# Swaps in an antibody Fv against a MerR family transcriptional regulator from Burkholderiales

Target sequence: MSTHFYTPPDVLEAQALSLEELARACRMDSHWVIERVSTGILQCDAGCDAQNLSAHTSWRFSTHTVIRARRIADLERIFDADPQLAALTADLMEEVRQLRKQIKA

Starting Fv (chains H: and L:, each numbered sequentially): VH: QVQLQQSGAEVKKPGSSVKVSCKASGGSSRIGSISWVRQAPGQGLEWMGGIMELFDKENYAQKFQGRVTITADESTSTAYMELSSLRSEDTAVYYCAQIDDKDGYFAYWGKGTLVTVSS VL: SYVLTQPPSASGTPGQRVAISCSGSNSSMGGVSKHWYQQLPGAAPKLLIYSSTNRASGVPDRFSGSNSGTSASLAISRLQSEDEADYYCAAYNKILIIGVFGGGTKVTVL

Modelled complex:
Amino acid sequence: MSTHFYTPPDVLEAQALSLEELARACRMDSHWVIERVSTGILQCDAGCDAQNLSAHTSWRFSTHTVIRARRIADLERIFDADPQLAALTADLMEEVRQLRKQIKA
Amino acid sequence: QVQLQQSGAEVKKPGSSVKVSCKASGGSSRIGSISWVRQAPGQGLEWMGGIMELFDKENYAQKFQGRVTITADESTSTAYMELSSLRSEDTAVYYCAQIDDKDGYFAYWGKGTLVTVSS
Amino acid sequence: SYVLTQPPSASGTPGQRVAISCSGSNSSMGGVSKHWYQQLPGAAPKLLIYSSTNRASGVPDRFSGSNSGTSASLAISRLQSEDEADYYCAAYNKILIIGVFGGGTKVTVL
């Protein structure tokens, strides 16, 4: 079940990070980001033409993806977590965070 | 490379509280995992507590449990330590230190904040 | 309550080798690596050795660390006058968020 929040294209592009910016935000190298996109762990949100997969300079990542990627990177570093387990954990963390906001309201 | 900027020196009266800030800049500009360590004049380093930003989870040394509160604000890359019910023996330099996620050591240190408790 | 024990002082003449021990008490933190910090007068502590044996960036190779069982040791070879400082061993459990410092060792260069 996925209830991703809606982000208009203009807002996405204004706040979107490049490949290098995302890698820096995660304290990882660009190769890490490329691998996690290629394996489906991270979503490339814009500029990801299937016909030009090597055009990494056009990739853009939404704020949601940036937050999620940072959590995955932290989990991999802190716990030596397998990338798939880190991704699952990050998604569970976000679900818990959303449920807590509903209760506190 | 990460730099930790701490708030300025404070003079407090017994019974009051102090809140020291620690802002991360440079590198990723993230708090990550932060510890607070104090040092009274002429004394050794004393671990007070820490917080792991990832899970918003904190823990405190038994000596300070109930008097110390450690928080972090991801949006401003700032951690806080609040110590309540101050006594003269709380006079010390208070350091924040960022923990290396992989190997778990105090990697980067702030310059310290002198808190003086006197009447 | 986990305790790290260091000698309160150590001394040597320039060129000598000085070693500082750090012994951990029995506890759930017994398997956690030890780290070493130098504190010069009036300054914040500075990382020297992490995970028992790894030298931090910029630290001269005359500083070395070792471990044996629950104990760790910091060695300063070719002792120099600027090595006069306080030295702390530390342990940190990053999962449980528990840190401990030894009492510190004042190194004097005679």

All structures and outcomes here come from comparing computed models, and none is measured.

## The heavy-chain loops

Trial 1 is H:Leu54Val. This CDR-H2 leucine rests against target Arg71, Asp74, Leu75 and Met93. The variant gives a loss in predicted affinity relative to the starting design, our current lead. It has no reliable pose, so I can only guess that the shorter valine leaves this patch underfilled in these surroundings.

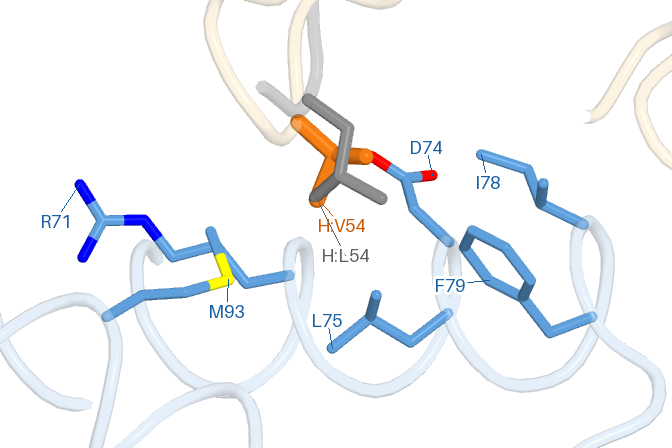
H:Leu54Val near target Arg71, Asp74, Leu75 and Met93, with the old side chain gray, the new one orange and target residues blue. Here and below, any dashes link polar atoms that lie close in one sampled model; a bond that most other predictions lack is treated as absent in the text.

Trial 2 is H:Asp101Asn in CDR-H3. The aspartate forms salt bridges with target Arg27 and Arg77, touches Ile78 and sits near the like-charged Asp74. Against the current lead, the predicted advantage goes to the lead. No convincing pose emerges. Asparagine keeps the size but drops the charge, suggesting that the salt bridges outweigh any repulsion from Asp74.

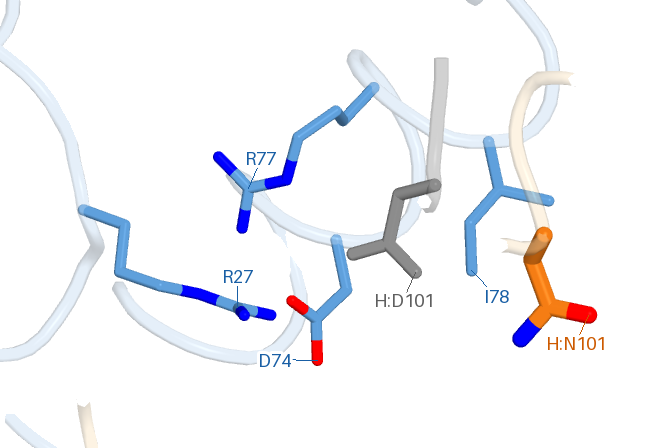
H:Asp101Asn with target Arg27, Asp74, Arg77 and Ile78.

Trial 3 tries H:Arg30Phe in CDR-H1. The arginine pairs with target Asp74 and leans on Arg70, but its charge is crowded by Arg27, Arg70 and Arg77. The computed verdict is neutral. Phenylalanine lies against Arg27, and losing the repulsion probably offsets losing the salt bridge.

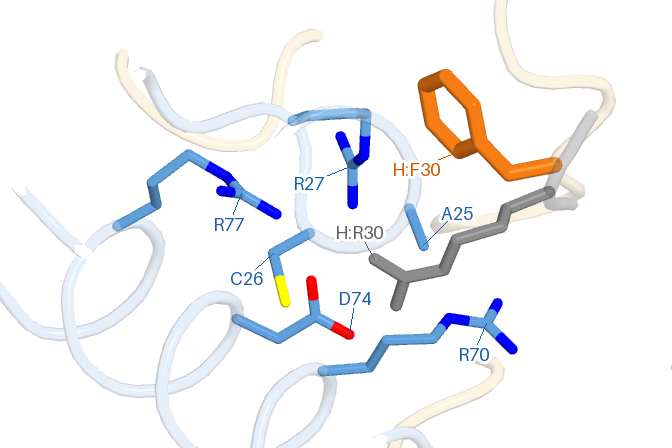
H:Arg30Phe with target Arg27, Arg70, Asp74 and Arg77.

Trial 4 combines H:Arg30Ser, H:Leu54Val and H:Asp101Glu, changing the residues that surround target Asp74. After these swaps, the binder is predicted to bind more loosely, and its placement is uncertain. The valine already loses alone in this background, so we learn little about the other two.

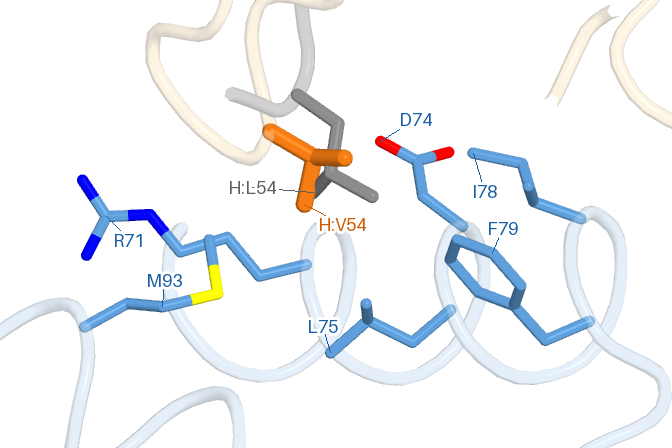
H:Leu54Val with target Arg71, Asp74, Leu75 and Met93.

Trial 5 is H:Ser28Asn, where the CDR-H1 serine sits against target Arg27. This variant matches the current lead in predicted binding. Asparagine only grazes Ala25 and Arg27, apparently adding nothing useful, so serine stays.

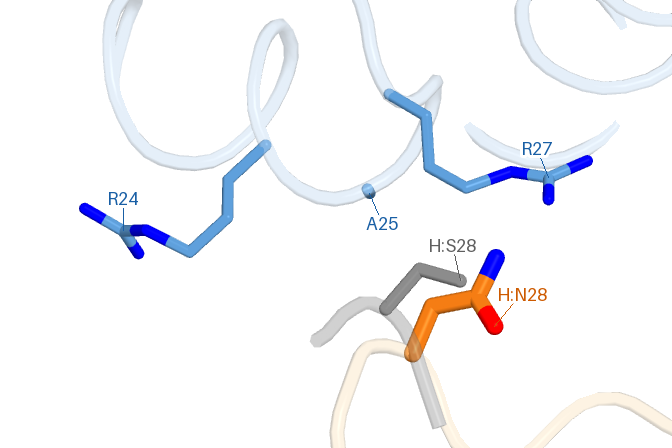
H:Ser28Asn with target Arg24, Ala25 and Arg27.

Trial 6 is H:Phe55Tyr, on a CDR-H2 ring that nestles against target Phe79 and Met93. The result is a drop in predicted affinity, with no dependable pose. The added hydroxyl may be too bulky or too polar for those greasy neighbors.

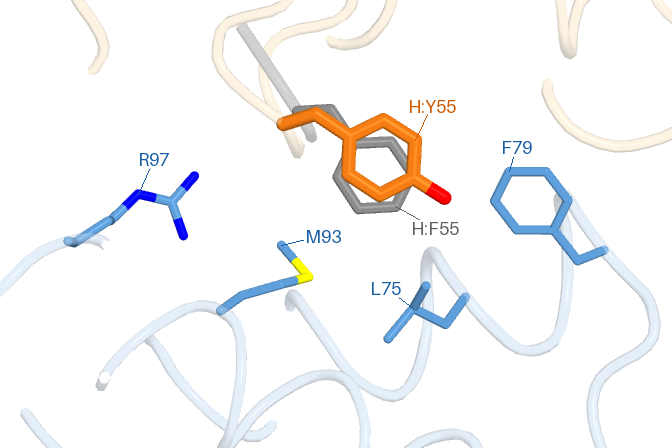
H:Phe55Tyr with target Leu75, Phe79, Met93 and Arg97.

Trial 7 brings together H:Arg30Tyr, H:Met52Ile and H:Phe55Trp. The arginine bridges to target Asp74, the methionine brushes Ile78, and the phenylalanine covers Phe79 and Met93. The current lead has the edge in modelled binding, and the variant finds no clear placement. Crowding at H:55 would fit the tyrosine result, but any of these swaps could be responsible.

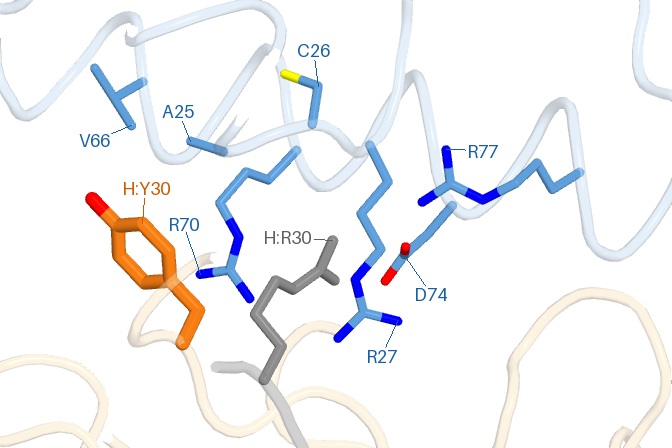
H:Arg30Tyr with target Arg27, Arg70, Asp74 and Arg77.

Trial 8 makes H:Arg30Asn, H:Phe55Val and H:Lys102Arg. The first two sites have the contacts just described, while the CDR-H3 lysine hardly reaches target Arg77. The computed verdict is a gain, and all three swaps enter the current lead.

H:Asn30 lightly touches target Arg70 and Asp74, and H:Arg102 settles against Arg77. H:Val55 has no consistent contact, but H:Met52 now meets Phe79. Less charge repulsion at H:30 and a repacked CDR-H2 are plausible reasons, though no single swap can take the credit.

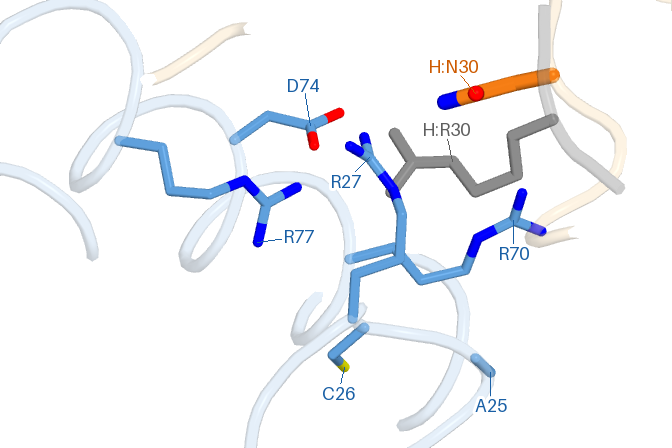
H:Arg30Asn with target Arg27, Arg70, Asp74 and Arg77.

Trial 9 is H:Arg102Ile, replacing the arginine that lies along target Arg77. Afterward, the binder is expected to bind as before. Isoleucine makes the same contact, which suggests that packing matters more than charge here. The lead keeps arginine.

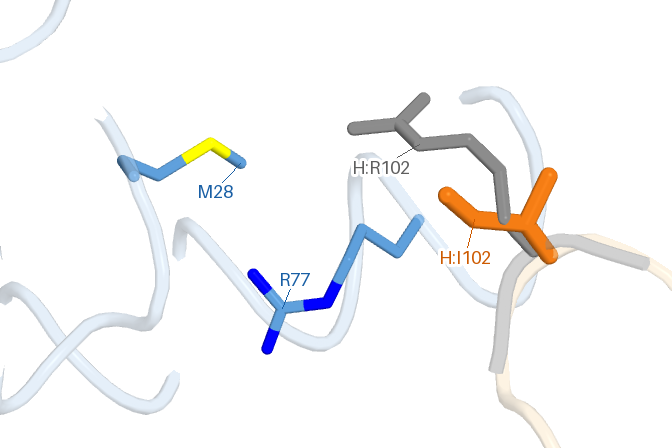
H:Arg102Ile with target Met28 and Arg77.

## Contacts across both chains

Trial 10 combines H:Ser28Arg, H:Asn30Leu and L:Lys94Arg. In the current lead, the serine has a backbone hydrogen bond to target Arg70, and the asparagine skims Arg70 and Asp74. The CDR-L3 lysine rests on Ile78 and hydrogen-bonds to the backbone of Arg77 and Ile78.

This variant falls far short of the lead in predicted binding and yields no trustworthy pose. A new arginine beside the target's arginines could be repelled, or the lysine's backbone bonds could be disrupted. The trial cannot separate these from an effect of the leucine.

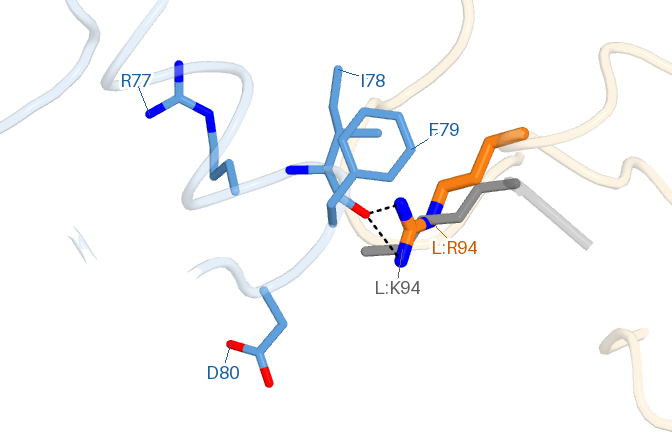
L:Lys94Arg with target Arg77, Ile78, Phe79 and Asp80.

Trial 11 applies H:Leu54Val to the current lead, where the leucine touches target Asp74, Leu75 and Met93. Predicted affinity rises, and valine is carried forward.

H:Val54 fits against target Arg71, Asp74 and Leu75, and both it and H:Glu53 gain backbone hydrogen bonds to Arg97. H:Asn30 now hydrogen-bonds to Asp74, although H:Glu53 also comes near that acid. The same swap loses in trial 1, so context matters. Perhaps with a smaller neighbor at H:55, shortening H:54 lets the loop sit closer instead of leaving a gap.

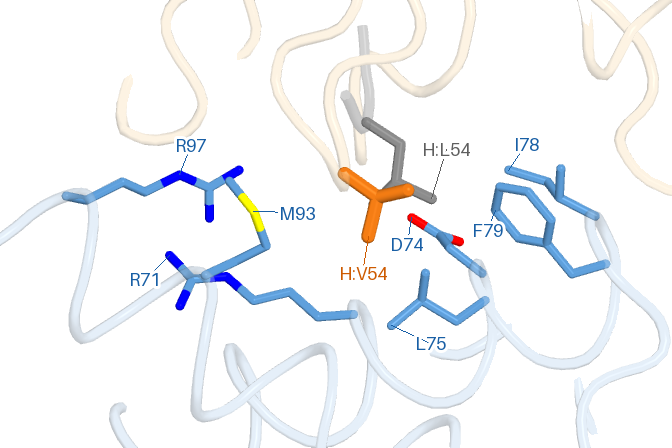
H:Leu54Val with target Arg71, Asp74, Leu75 and Arg97.

Trial 12 is L:Met29Leu, at a CDR-L1 position with no lasting target contact. Against the current lead, predicted binding is a tie, and methionine stays. Leucine makes no stable contact either. H:Glu53 loses its proximity to target Asp74, with no evident benefit.

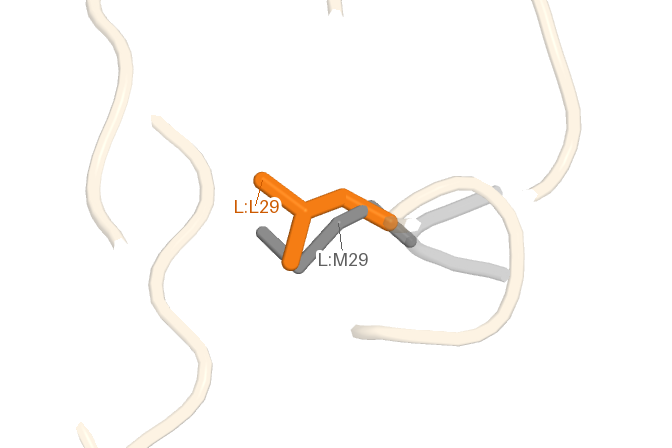
L:Met29Leu, with no target residue close enough to draw.

Trial 13 makes H:Asn30Glu, H:Val54Ala and H:Asp101Ser. The asparagine hydrogen-bonds to target Asp74, the valine covers Arg71, Asp74 and Leu75, and the aspartate pairs with Arg27 and Arg77. The computed verdict is a large loss, without a credible pose. Each swap is suspect: glutamate puts an acid beside Asp74, alanine offers less packing surface, and serine cannot form salt bridges.

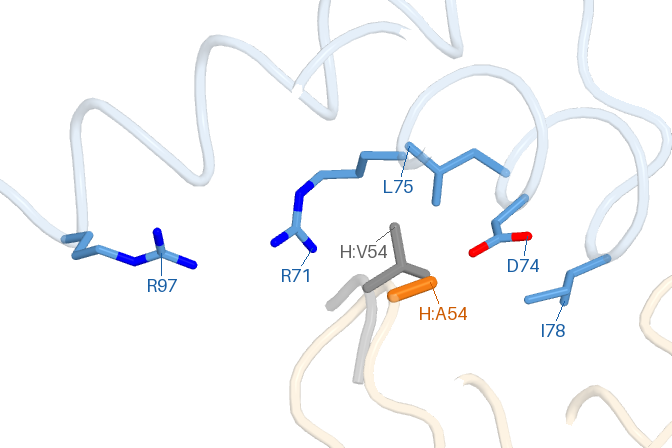
H:Val54Ala with target Arg71, Asp74, Leu75 and Arg97.

Trial 14 is L:Asn93Asp, at a CDR-L3 residue that makes no regular contact with the target. After this swap, the binder is predicted to bind tighter, and it becomes the current lead.

The aspartate also stays off the target. H:Glu53 is no longer close to target Asp74, but that happens in trial 12 without a gain, so the contacts don't explain this result. Long-range attraction to the arginine-rich face is one possibility.

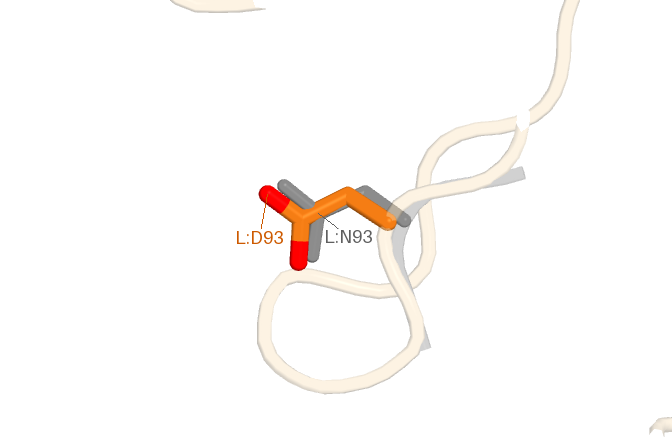
L:Asn93Asp, with no target residue close enough to draw.

Trial 15 combines H:Asn30Ser, H:Glu53Ala and H:Asp101Glu. In the lead, the asparagine hydrogen-bonds to target Arg70 and Asp74, the glutamate has a salt bridge and a backbone bond to Arg97, and the aspartate bridges to Arg27 and Arg77. This variant badly underperforms the current lead in predicted binding.

H:Ser30 loses the hydrogen bonds, and H:Ala53 keeps only the backbone bond. H:Glu101 retains its salt bridges but now presses against the like-charged target Asp74. All three changes could contribute.

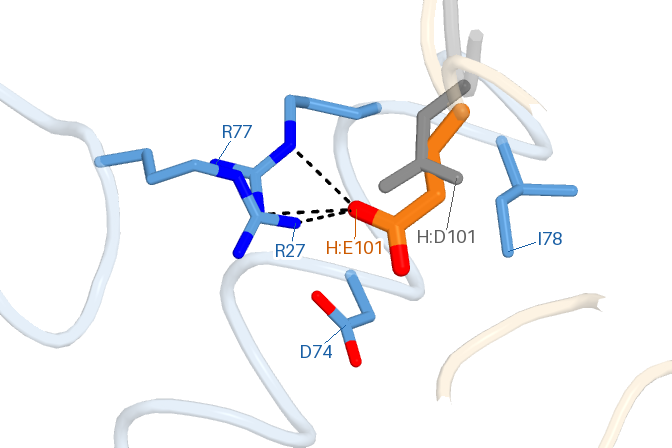
H:Asp101Glu with target Arg27, Asp74, Arg77 and Ile78.

## The whole interface

The best design is the one from trial 14, carrying H:Arg30Asn, H:Leu54Val, H:Phe55Val, H:Lys102Arg and L:Asn93Asp. Its predicted binding is far better than the start's, though confidence in the modelled interface is only moderate.

Final Fv: VH: QVQLQQSGAEVKKPGSSVKVSCKASGGSSNIGSISWVRQAPGQGLEWMGGIMEVVDKENYAQKFQGRVTITADESTSTAYMELSSLRSEDTAVYYCAQIDDRDGYFAYWGKGTLVTVSS VL: SYVLTQPPSASGTPGQRVAISCSGSNSSMGGVSKHWYQQLPGAAPKLLIYSSTNRASGVPDRFSGSNSGTSASLAISRLQSEDEADYYCAAYDKILIIGVFGGGTKVTVL

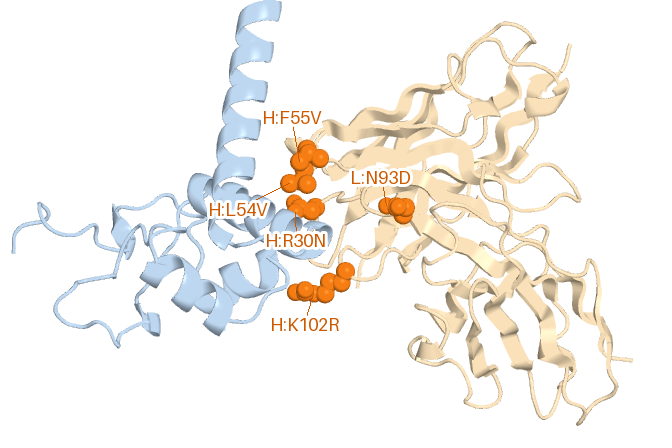
The final complex, with the target pale blue, the binder pale orange and side chains that differ from the start as orange spheres.

The predictions favor acids placed to meet the target's arginines. H:Asp101 pairs with Arg27 and Arg77, and has the clearest support from a single swap. H:Glu53 pairs with Arg97, H:Asp56 with Arg97 and Arg100, and framework H:Glu74 with Arg71, though none of these is tested alone. Between target Arg70 and Asp74, the best design uses neutral H:Asn30, which can hydrogen-bond to both, with H:Ser28 nearby bonding to Arg27 and Arg70.

On the hydrophobic patch, the models favor aliphatic side chains chosen as a set: H:Val54 against target Leu75, H:Val55 against Met93, and H:Met52 and L:Ile95 against Ile78 and Phe79. L:Lys94 bonds to the backbone of target Arg77 and Ile78, while H:102 can pack against Arg77 with either arginine or isoleucine. L:Asp93 is favored without a direct contact.

The predictions argue against neutralizing H:101 or putting tyrosine at H:55 and, less firmly, against stripping the polar contacts at H:30 and H:53. Avoid judging H:54 apart from its neighbors, since the same valine loses in one background and gains in another.